The target was a DUF4333 domain-containing protein from Actinomycetes: MRLFASVILLVAGCSATGSANLTVSPENIEQQAARVLQDEVGTDYAPELDCGSEQIDLVEGNTVDCVLTDPPTGEEYDTTVTISNVDGTNYWITAEVAETQN

The starting binder was a nanobody, numbered here sequentially rather than by an antibody scheme: QLQLQESGPGLVKPSETLSLTCTVSGGSISTGGPYWGWIRQPPGKGLEWIGHISYDGSTKYNPSLENRVTISVDTSKNQFSLKLSSVTAADTAVYYCARFYINEDSNTLVIYRGQGTLVTVSS

This is the structural model for those sequences.
């Protein structure tokens, strides 16, 4: 319950900080989000999520701009991933998928 | 493909009730697991979670708004709604309906949001 309020409220205000932080690869974020997106939709295929190539600081409220691609259609969706509830190497992500807009 | 479409008046007078409906297509809101709800973004500000409801009618609201918010679901129409009472100019924002899916095993929250609808509170 608290997670929804804390995560959503923090998305707007946070940014990446210094090189001394622990990091996670974009591939880890991509796989973590894509698996859950596939499970939610219930498809036989995993969507493709591209979060760039830079390491991502594990800092509360850090955001990564990603693009989600639906393989059958090739449609792309802007997807903002936010890091939250950081506790050492444990963290949550929130993947906010926008409806298709051009 | 899942689609969420907000509908309702774009202009609301101060002290009245803002009322929005979200129509869901490409998926059913009667399925357990996801939550359905509302977020908003005032001009020049960040996103604010308003609240959500599960298919069984259980609600959770942002404490800063909970005295003025009612979210309800109509599974037969595949719709859910927002009522925000006693609005002021501070309630002017883009309002998004959204599907929230949480997977605790993967520490992941997924939010699918609609296109958004601007609601202006003005006399």
């Amino acid at each position: 319950m608290r997670l929804f309020a804390s995560v959503i409220l923090l998305v707007a205000g946070c940014s990446a900080t210094g090189s001394a932080n622990l990091t996670v690869s974009p591939e880890n974020i991509e796989q973590q989000a894509a698996r859950v997106l596939q499970d939610e939709v219930g498809t036989d295929y995993a969507p493709e999520l591209d979060c760039g190539s830079e390491q991502i600081d594990l800092v509360e409220g850090n955001t990564v701009d990603c693009v989600l691609t639906d393989p059958p259609t090739g449609e792309e969706y802007d997807t903002t991933v936010t890091i939250s509830n950081v506790d050492g190497t444990n963290y949550w992500i929130t993947a906010e998928v926008a409806e298709t807009q051009n | 493909q899942l689609q969420l479409q907000e509908s309702g008046p774009g202009l609301v007078k101060p002290s009245e009730t803002l009322s929005l409906t979200c129509t869901v297509s490409g998926g059913s809101i009667s399925t357990g697991g996801p939550y359905w709800g509302w977020i908003r973004q005032p001009p020049g500000k960040g996103l604010e979670w308003i609240g959500h409801i599960s298919y069984d009618g259980s609600t959770k609201y942002n404490p800063s708004l909970e005295n003025r918010v009612t979210i309800s679901v109509d599974t037969s129409k595949n719709q859910f709604s927002l009522k925000l009472s006693s609005v002021t100019a501070a309630d002017t924002a883009v309002y998004y309906c959204a599907r929230f899916y949480i997977n605790e095993d993967s520490n992941t929250l997924v939010i699918y949001r609609g296109q958004g609808t601007l609601v202006t509170v003005s006399s």

The site combined a target helix, from Gln32 to Glu40, with a strand running from Trp92 to Val97. The binder's CDR3 paired with that strand through backbone hydrogen bonds and laid side chains against the helix. All structures and effects described here came from computation, and none from experiment. Each trial was built on the baseline, the best design up to that point, and compared with it.

Trial 1 combined F100W and N107G in CDR3. Phe100 had touched target Ile8, while Asn107 lay against target Trp92 and hydrogen-bonded to the backbone of Tyr91 and Ile93. The pair was predicted to be severely damaging. No reliable binding mode emerged. Glycine may have loosened the strand pairing, though the larger ring at 100 could also have interfered.

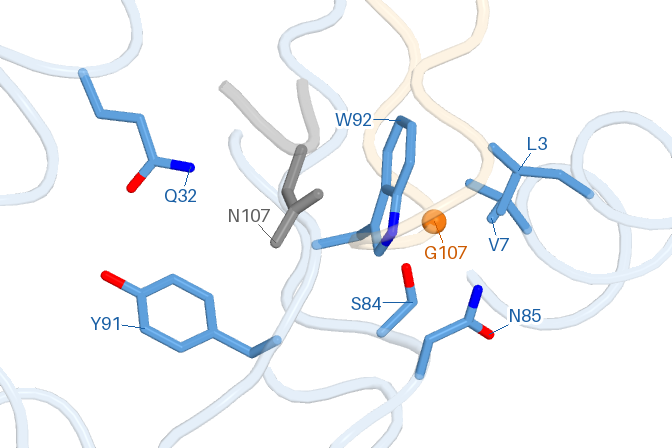
N107G overlaid on the baseline pose near target Gln32, Tyr91 and Trp92, with the old side chain gray, the new residue orange and the target blue. Throughout, dashed lines are the polar contacts of just the one model drawn; the text goes by what most predictions agree on, which may be fewer bonds.

Trial 2 made P34Y in CDR1, with S106Y and V110F in CDR3. Pro34 had no lasting contact, the Ser106 backbone bonded to target Gln32, and Val110 touched target Val36 and Leu37. This was a predicted gain and became the baseline. Tyr34 hydrogen-bonded to target Glu40. Tyr106 kept the backbone bond, added a hydrogen bond to target Arg35 and leaned on Arg35 and Val36. Phe110 extended to target Ala33, Ala95 and Val97. Tyrosines plausibly suited a helix that mixed charged and nonpolar groups, but no single mutation could be credited.

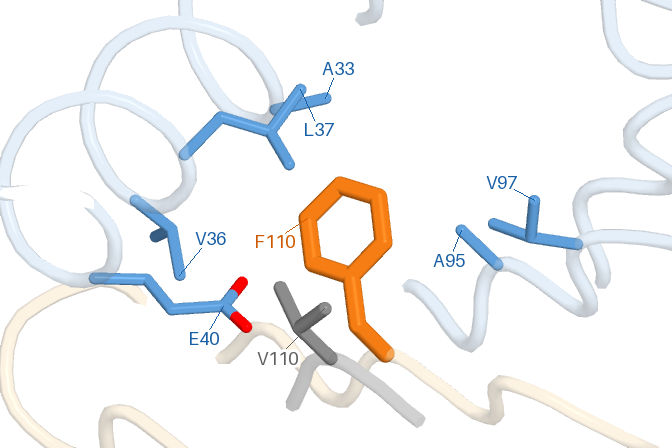
V110F among target Ala33, Val36, Leu37, Ala95 and Val97.

Trial 3 paired F110V with Y112T. Phe110 had bridged helix and strand, and Tyr112 had rested on target Glu40 and hydrogen-bonded to it. By the model, the variant was much more likely to bind, so the baseline now carried P34Y, S106Y and Y112T. Val110 touched only target Leu37, and Thr112 had no persistent partner. Meanwhile binder Tyr101 settled against target Asp39, and binder Gln1 bonded to the backbone of target Glu99. Shedding bulk may have let the loop seat better.

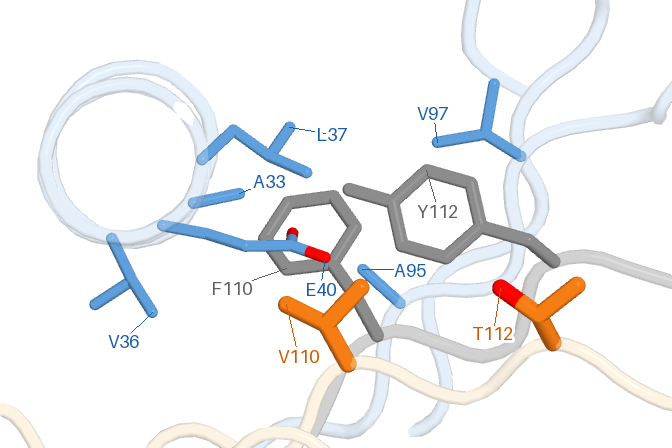
F110V and Y112T with target Val36, Leu37, Glu40 and Val97.

Trial 4 introduced E104M and L109S. Glu104 had lain against target Trp92, and Leu109 touched target Val7 and Thr94 while its backbone paired with the strand. The predicted loss was large, and the binder could not be placed with confidence. Serine may have been too small and polar to support the pairing, although the change at 104 could have contributed.

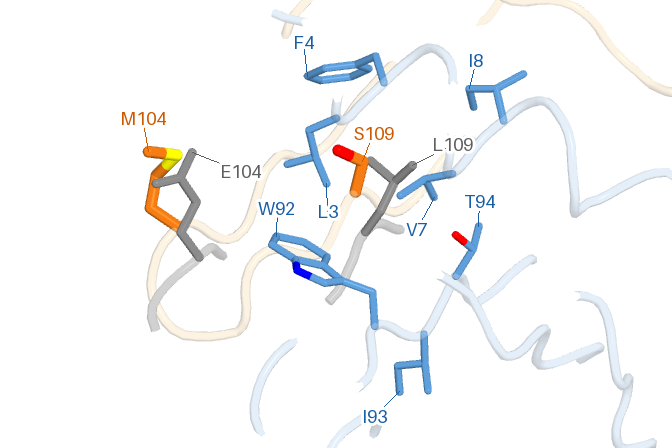
L109S and E104M superposed on the baseline pose, with target Val7, Trp92 and Thr94.

In trial 5 the mutations were I102V and Y106N. Ile102 had contacted target Phe4 and Trp92, and Tyr106 had engaged target Gln32, Arg35 and Val36. They were predicted to be strongly damaging. The binder shifted, neither new residue held a contact, and binder Tyr34 and Tyr101 lost their hydrogen bonds to target Glu40 and Asp39, respectively. The shorter side chains probably offered too little surface to keep the loop in place.

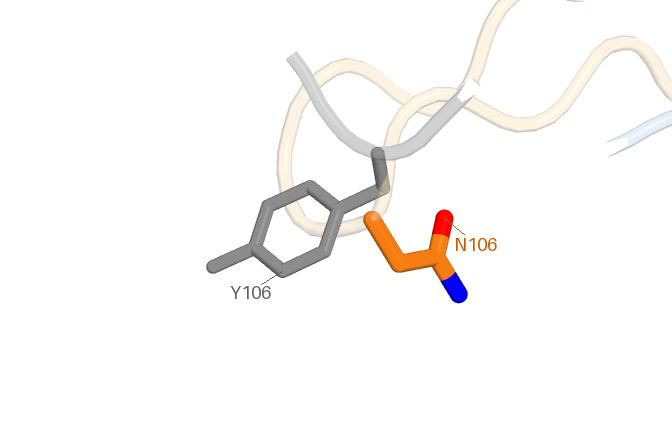
Y106N, with the earlier binder laid onto the variant's pose.

Trial 6 changed two neighbors, V110I and I111N. Val110 had touched target Leu37, while Ile111 sat on target Thr94 and shared a backbone hydrogen bond with Ala95. This variant was far less likely to bind, by the model, and its orientation was uncertain. Asparagine is polar and a poor strand former, a plausible liability here, though crowding at 110 was also possible.

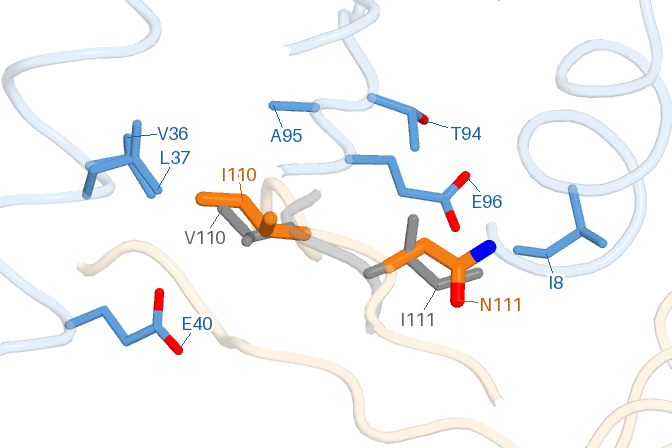
V110I and I111N on the baseline pose, beside target Leu37, Thr94 and Ala95.

Trial 7 brought together E104D, T108S and V110W. On the target, Glu104 had met Trp92, Thr108 had met Val36 and Ile93, and Val110 had met Leu37. A large predicted loss followed. Asp104 only grazed target Trp92, and Ser108 kept just Ile93. Trp110 reached widely, as far as target Leu49 and Leu68, yet binder Tyr101 let go of target Asp39. The big ring may have won its contacts at the expense of the fit along the helix.

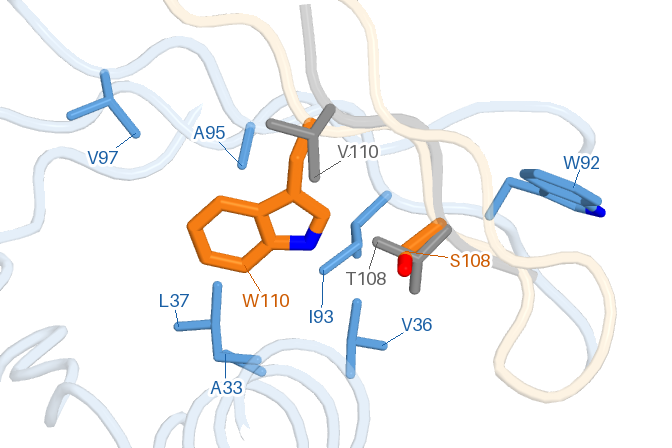
V110W and T108S with target Val36, Leu37, Ile93 and Ala95.

Trial 8 tested Y61F in CDR2 with N107S. Tyr61 had merely brushed target Met1, whereas Asn107 linked target Gln32 to the stretch from Tyr91 to Ile93. The combination was predicted to be highly damaging and gave no dependable complex. Given how little Tyr61 touched, shortening residue 107 seemed the likelier cause.

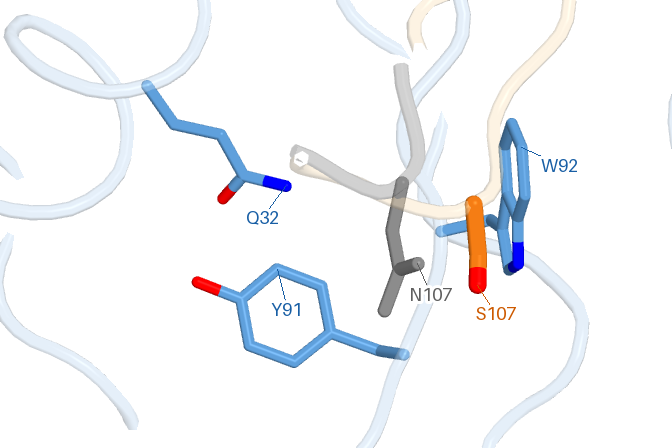
N107S overlaid on the baseline pose, with target Gln32, Tyr91 and Trp92.

Trial 9 made R99Q and I111T, where Arg99 had formed a salt bridge with target Glu40 and Ile111 had covered target Thr94. The model made this design much less likely to bind and left its placement unresolved. Glutamine removed the complementary charge and threonine reduced the nonpolar surface, and either might have mattered.

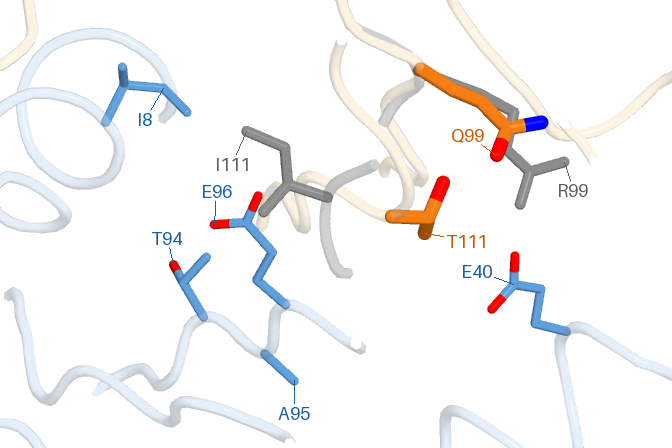
I111T and R99Q on the baseline pose, near target Glu40, Thr94 and Ala95.

Trial 10 altered three residues facing the helix, through Y101N, Y106S and V110R. Tyr101 had spanned target Val36, Asp39 and Glu40, Tyr106 had covered target Arg35 and Val36, and Val110 had touched target Leu37. The result was a heavy predicted loss with no credible docking. Removing two rings while putting a charge beside a leucine probably left this surface poorly matched.

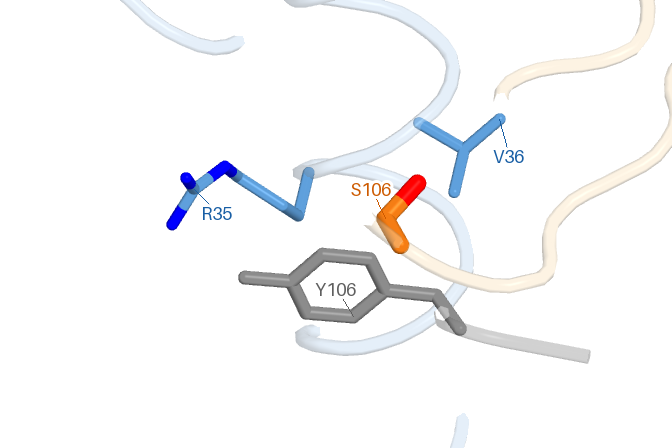
Y106S superposed on the baseline pose, beside target Arg35 and Val36.

Trial 11 comprised N103F, E104V and N107K. Asn103 had touched target Val36 and hydrogen-bonded to Asp39, while Glu104 and Asn107 both lay against target Trp92. The set was predicted to be very damaging, and the resulting arrangement was too uncertain to interpret. Phenylalanine and lysine presumably could not reproduce the short polar links of the two asparagines.

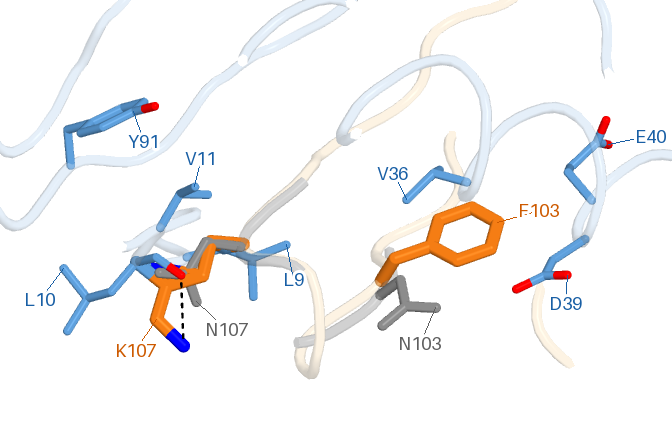
N107K and N103F with target Val36, Asp39, Glu40 and Tyr91.

Trial 12 used Y101W, N107V and I111W. Tyr101 had hydrogen-bonded to target Asp39, Asn107 had bonded to the backbone of target Tyr91, and Ile111 had rested on target Thr94. Binding became far less likely, by the model, with no trustworthy pose. Lost polar groups or the bulk of two tryptophans could have been responsible.

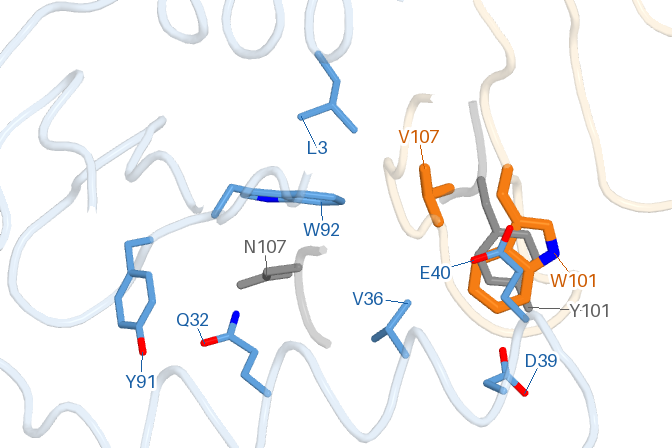
N107V and Y101W on the baseline pose, with target Asp39, Glu40, Tyr91 and Trp92.

Trial 13 joined Y34S, Y106T and I111M. Tyr34 and Tyr106 had hydrogen-bonded to target Glu40 and Arg35, respectively, and Ile111 had touched target Thr94. The predicted loss was severe, and no clear binding geometry remained. Serine and threonine retain a hydroxyl but probably lacked the reach of the tyrosines. The effect of methionine could not be separated out.

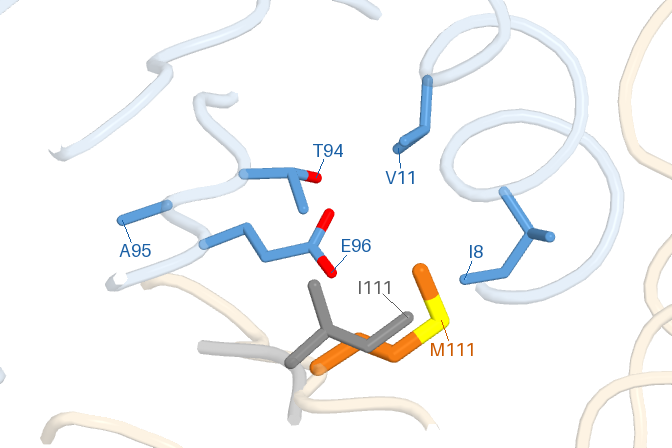
I111M overlaid on the baseline pose, near target Ile8, Thr94 and Ala95.

Trial 14 coupled Y35N in CDR1 with I111V. Tyr35 had leaned on target Phe4, and Ile111 had engaged target Thr94 and Ala95. This was predicted to be damaging, though less drastically. Val111 preserved both strand contacts, but Asn35 scarcely reached target Phe4, and binder Gln1 lost its bond to target Glu99. The missing aromatic contact was a plausible cause, although valine may have shared the cost.

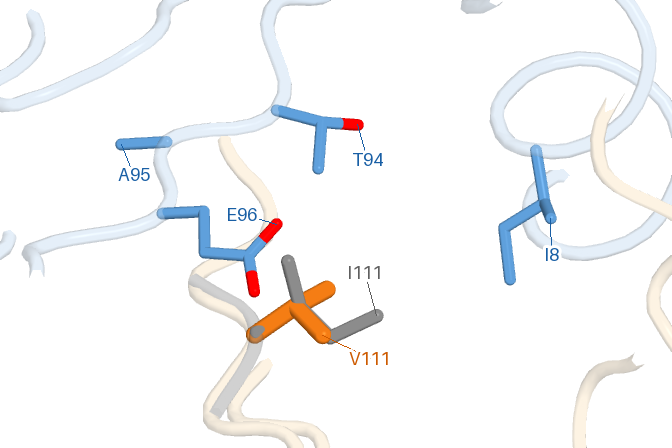
I111V with target Ile8, Thr94, Ala95 and Glu96.

Trial 15 made L109V and I111M. Both original residues had paired with the strand and touched target Thr94, with Leu109 also reaching target Val7. The mutations were predicted to be advantageous, and both entered the baseline. The backbone pairing and contacts with target Thr94 survived, Val109 exchanged target Val7 for Trp92, and binder Thr108 gained a hydrogen bond to target Gln32. Valine's preference for strands and methionine's flexibility may have improved the fit. Met111 appearing here also suggested that the loss in trial 13 owed more to the missing tyrosines.

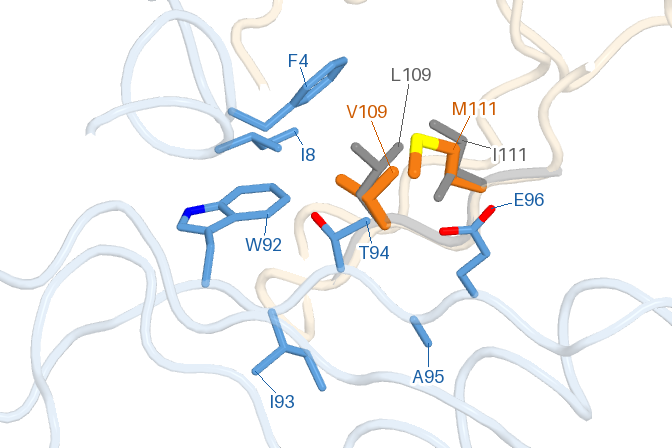
L109V and I111M along target Trp92, Ile93, Thr94 and Ala95.

Trial 16 combined T108V and V110F. Thr108 had hydrogen-bonded to target Gln32 and touched Val36 and Ile93, while Val110 touched target Leu37. The outcome was a large predicted loss. Val108 still met the same residues but without the hydrogen bond, and Phe110 again bridged helix and strand. Binder Tyr101 and Asn103 both lost their bonds to target Asp39. As in trial 7, bulk at 110 may have disturbed the fit along the helix. Still, Phe110 had been part of a predicted gain in trial 2, so context or the missing hydroxyl probably mattered too.

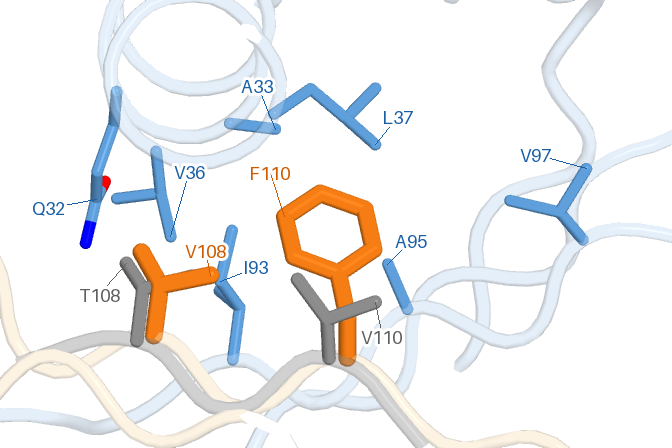
V110F and T108V among target Gln32, Val36, Leu37, Ile93 and Val97.

Trial 17 introduced Y101W, E104A and N107D. Tyr101 had lain across target Val36, Asp39 and Glu40, Glu104 had touched target Trp92, and Asn107 had bonded to target Gln32, Tyr91 and Ile93. By the model, this variant was much less likely to bind, and its contacts could not be assigned reliably. An aspartate side chain cannot normally donate a hydrogen bond as asparagine does, which was one possible explanation among the three changes.

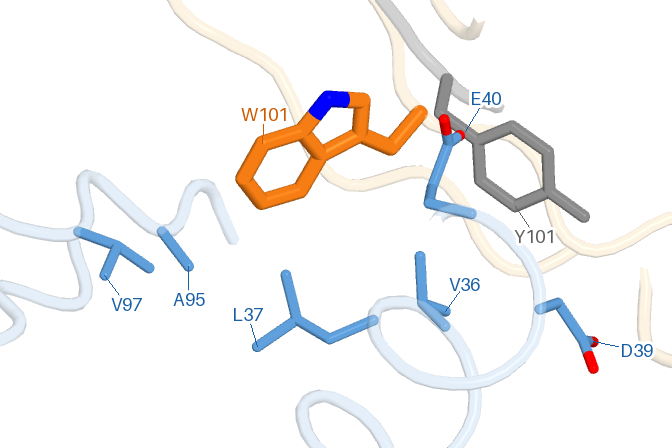
Y101W with target Val36, Leu37, Asp39 and Glu40.

The best design overall came from trial 15. It carried P34Y, S106Y, L109V, I111M and Y112T, had a confidently modelled interface, and was a large predicted gain over the start.

Its sequence was: QLQLQESGPGLVKPSETLSLTCTVSGGSISTGGYYWGWIRQPPGKGLEWIGHISYDGSTKYNPSLENRVTISVDTSKNQFSLKLSSVTAADTAVYYCARFYINEDYNTVVMTRGQGTLVTVSS

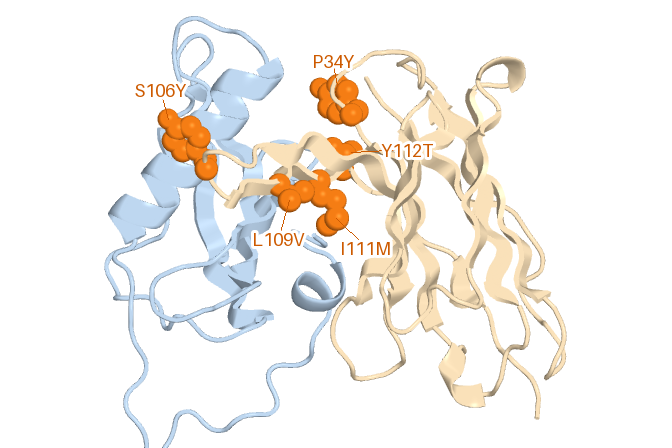
The final complex, with the target pale blue, the binder pale orange and side chains that differ from the start as orange spheres.

Against this target, the predictions favored a CDR3 that paired with the strand through the backbone of binder residues 107, 109 and 111. They favored asparagine at 107 and moderately sized nonpolar side chains at the other two, with Val109 and Met111 the best combination tried. Binder Ile102 and Glu104 covered target Trp92, and framework Arg113 formed a salt bridge with target Glu96.

Along the helix, they favored side chains that both pack and hydrogen-bond. Binder tyrosines at 34, 101 and 106 met target Glu40, Asp39 and Arg35, respectively. Binder Asn103 also bonded to target Asp39, Thr108 bonded to target Gln32, and Arg99 supplied a positive charge opposite target Glu40. The compact binder pair Val110 and Thr112 was preferred to two aromatic rings.

Because mutations always came in groups, the cautions about individual positions remained inferences. The predictions argued against replacing binder Asn107, shortening the tyrosines that met the target, putting small polar residues at 109 or 111, and enlarging 110 simply to touch more of the target.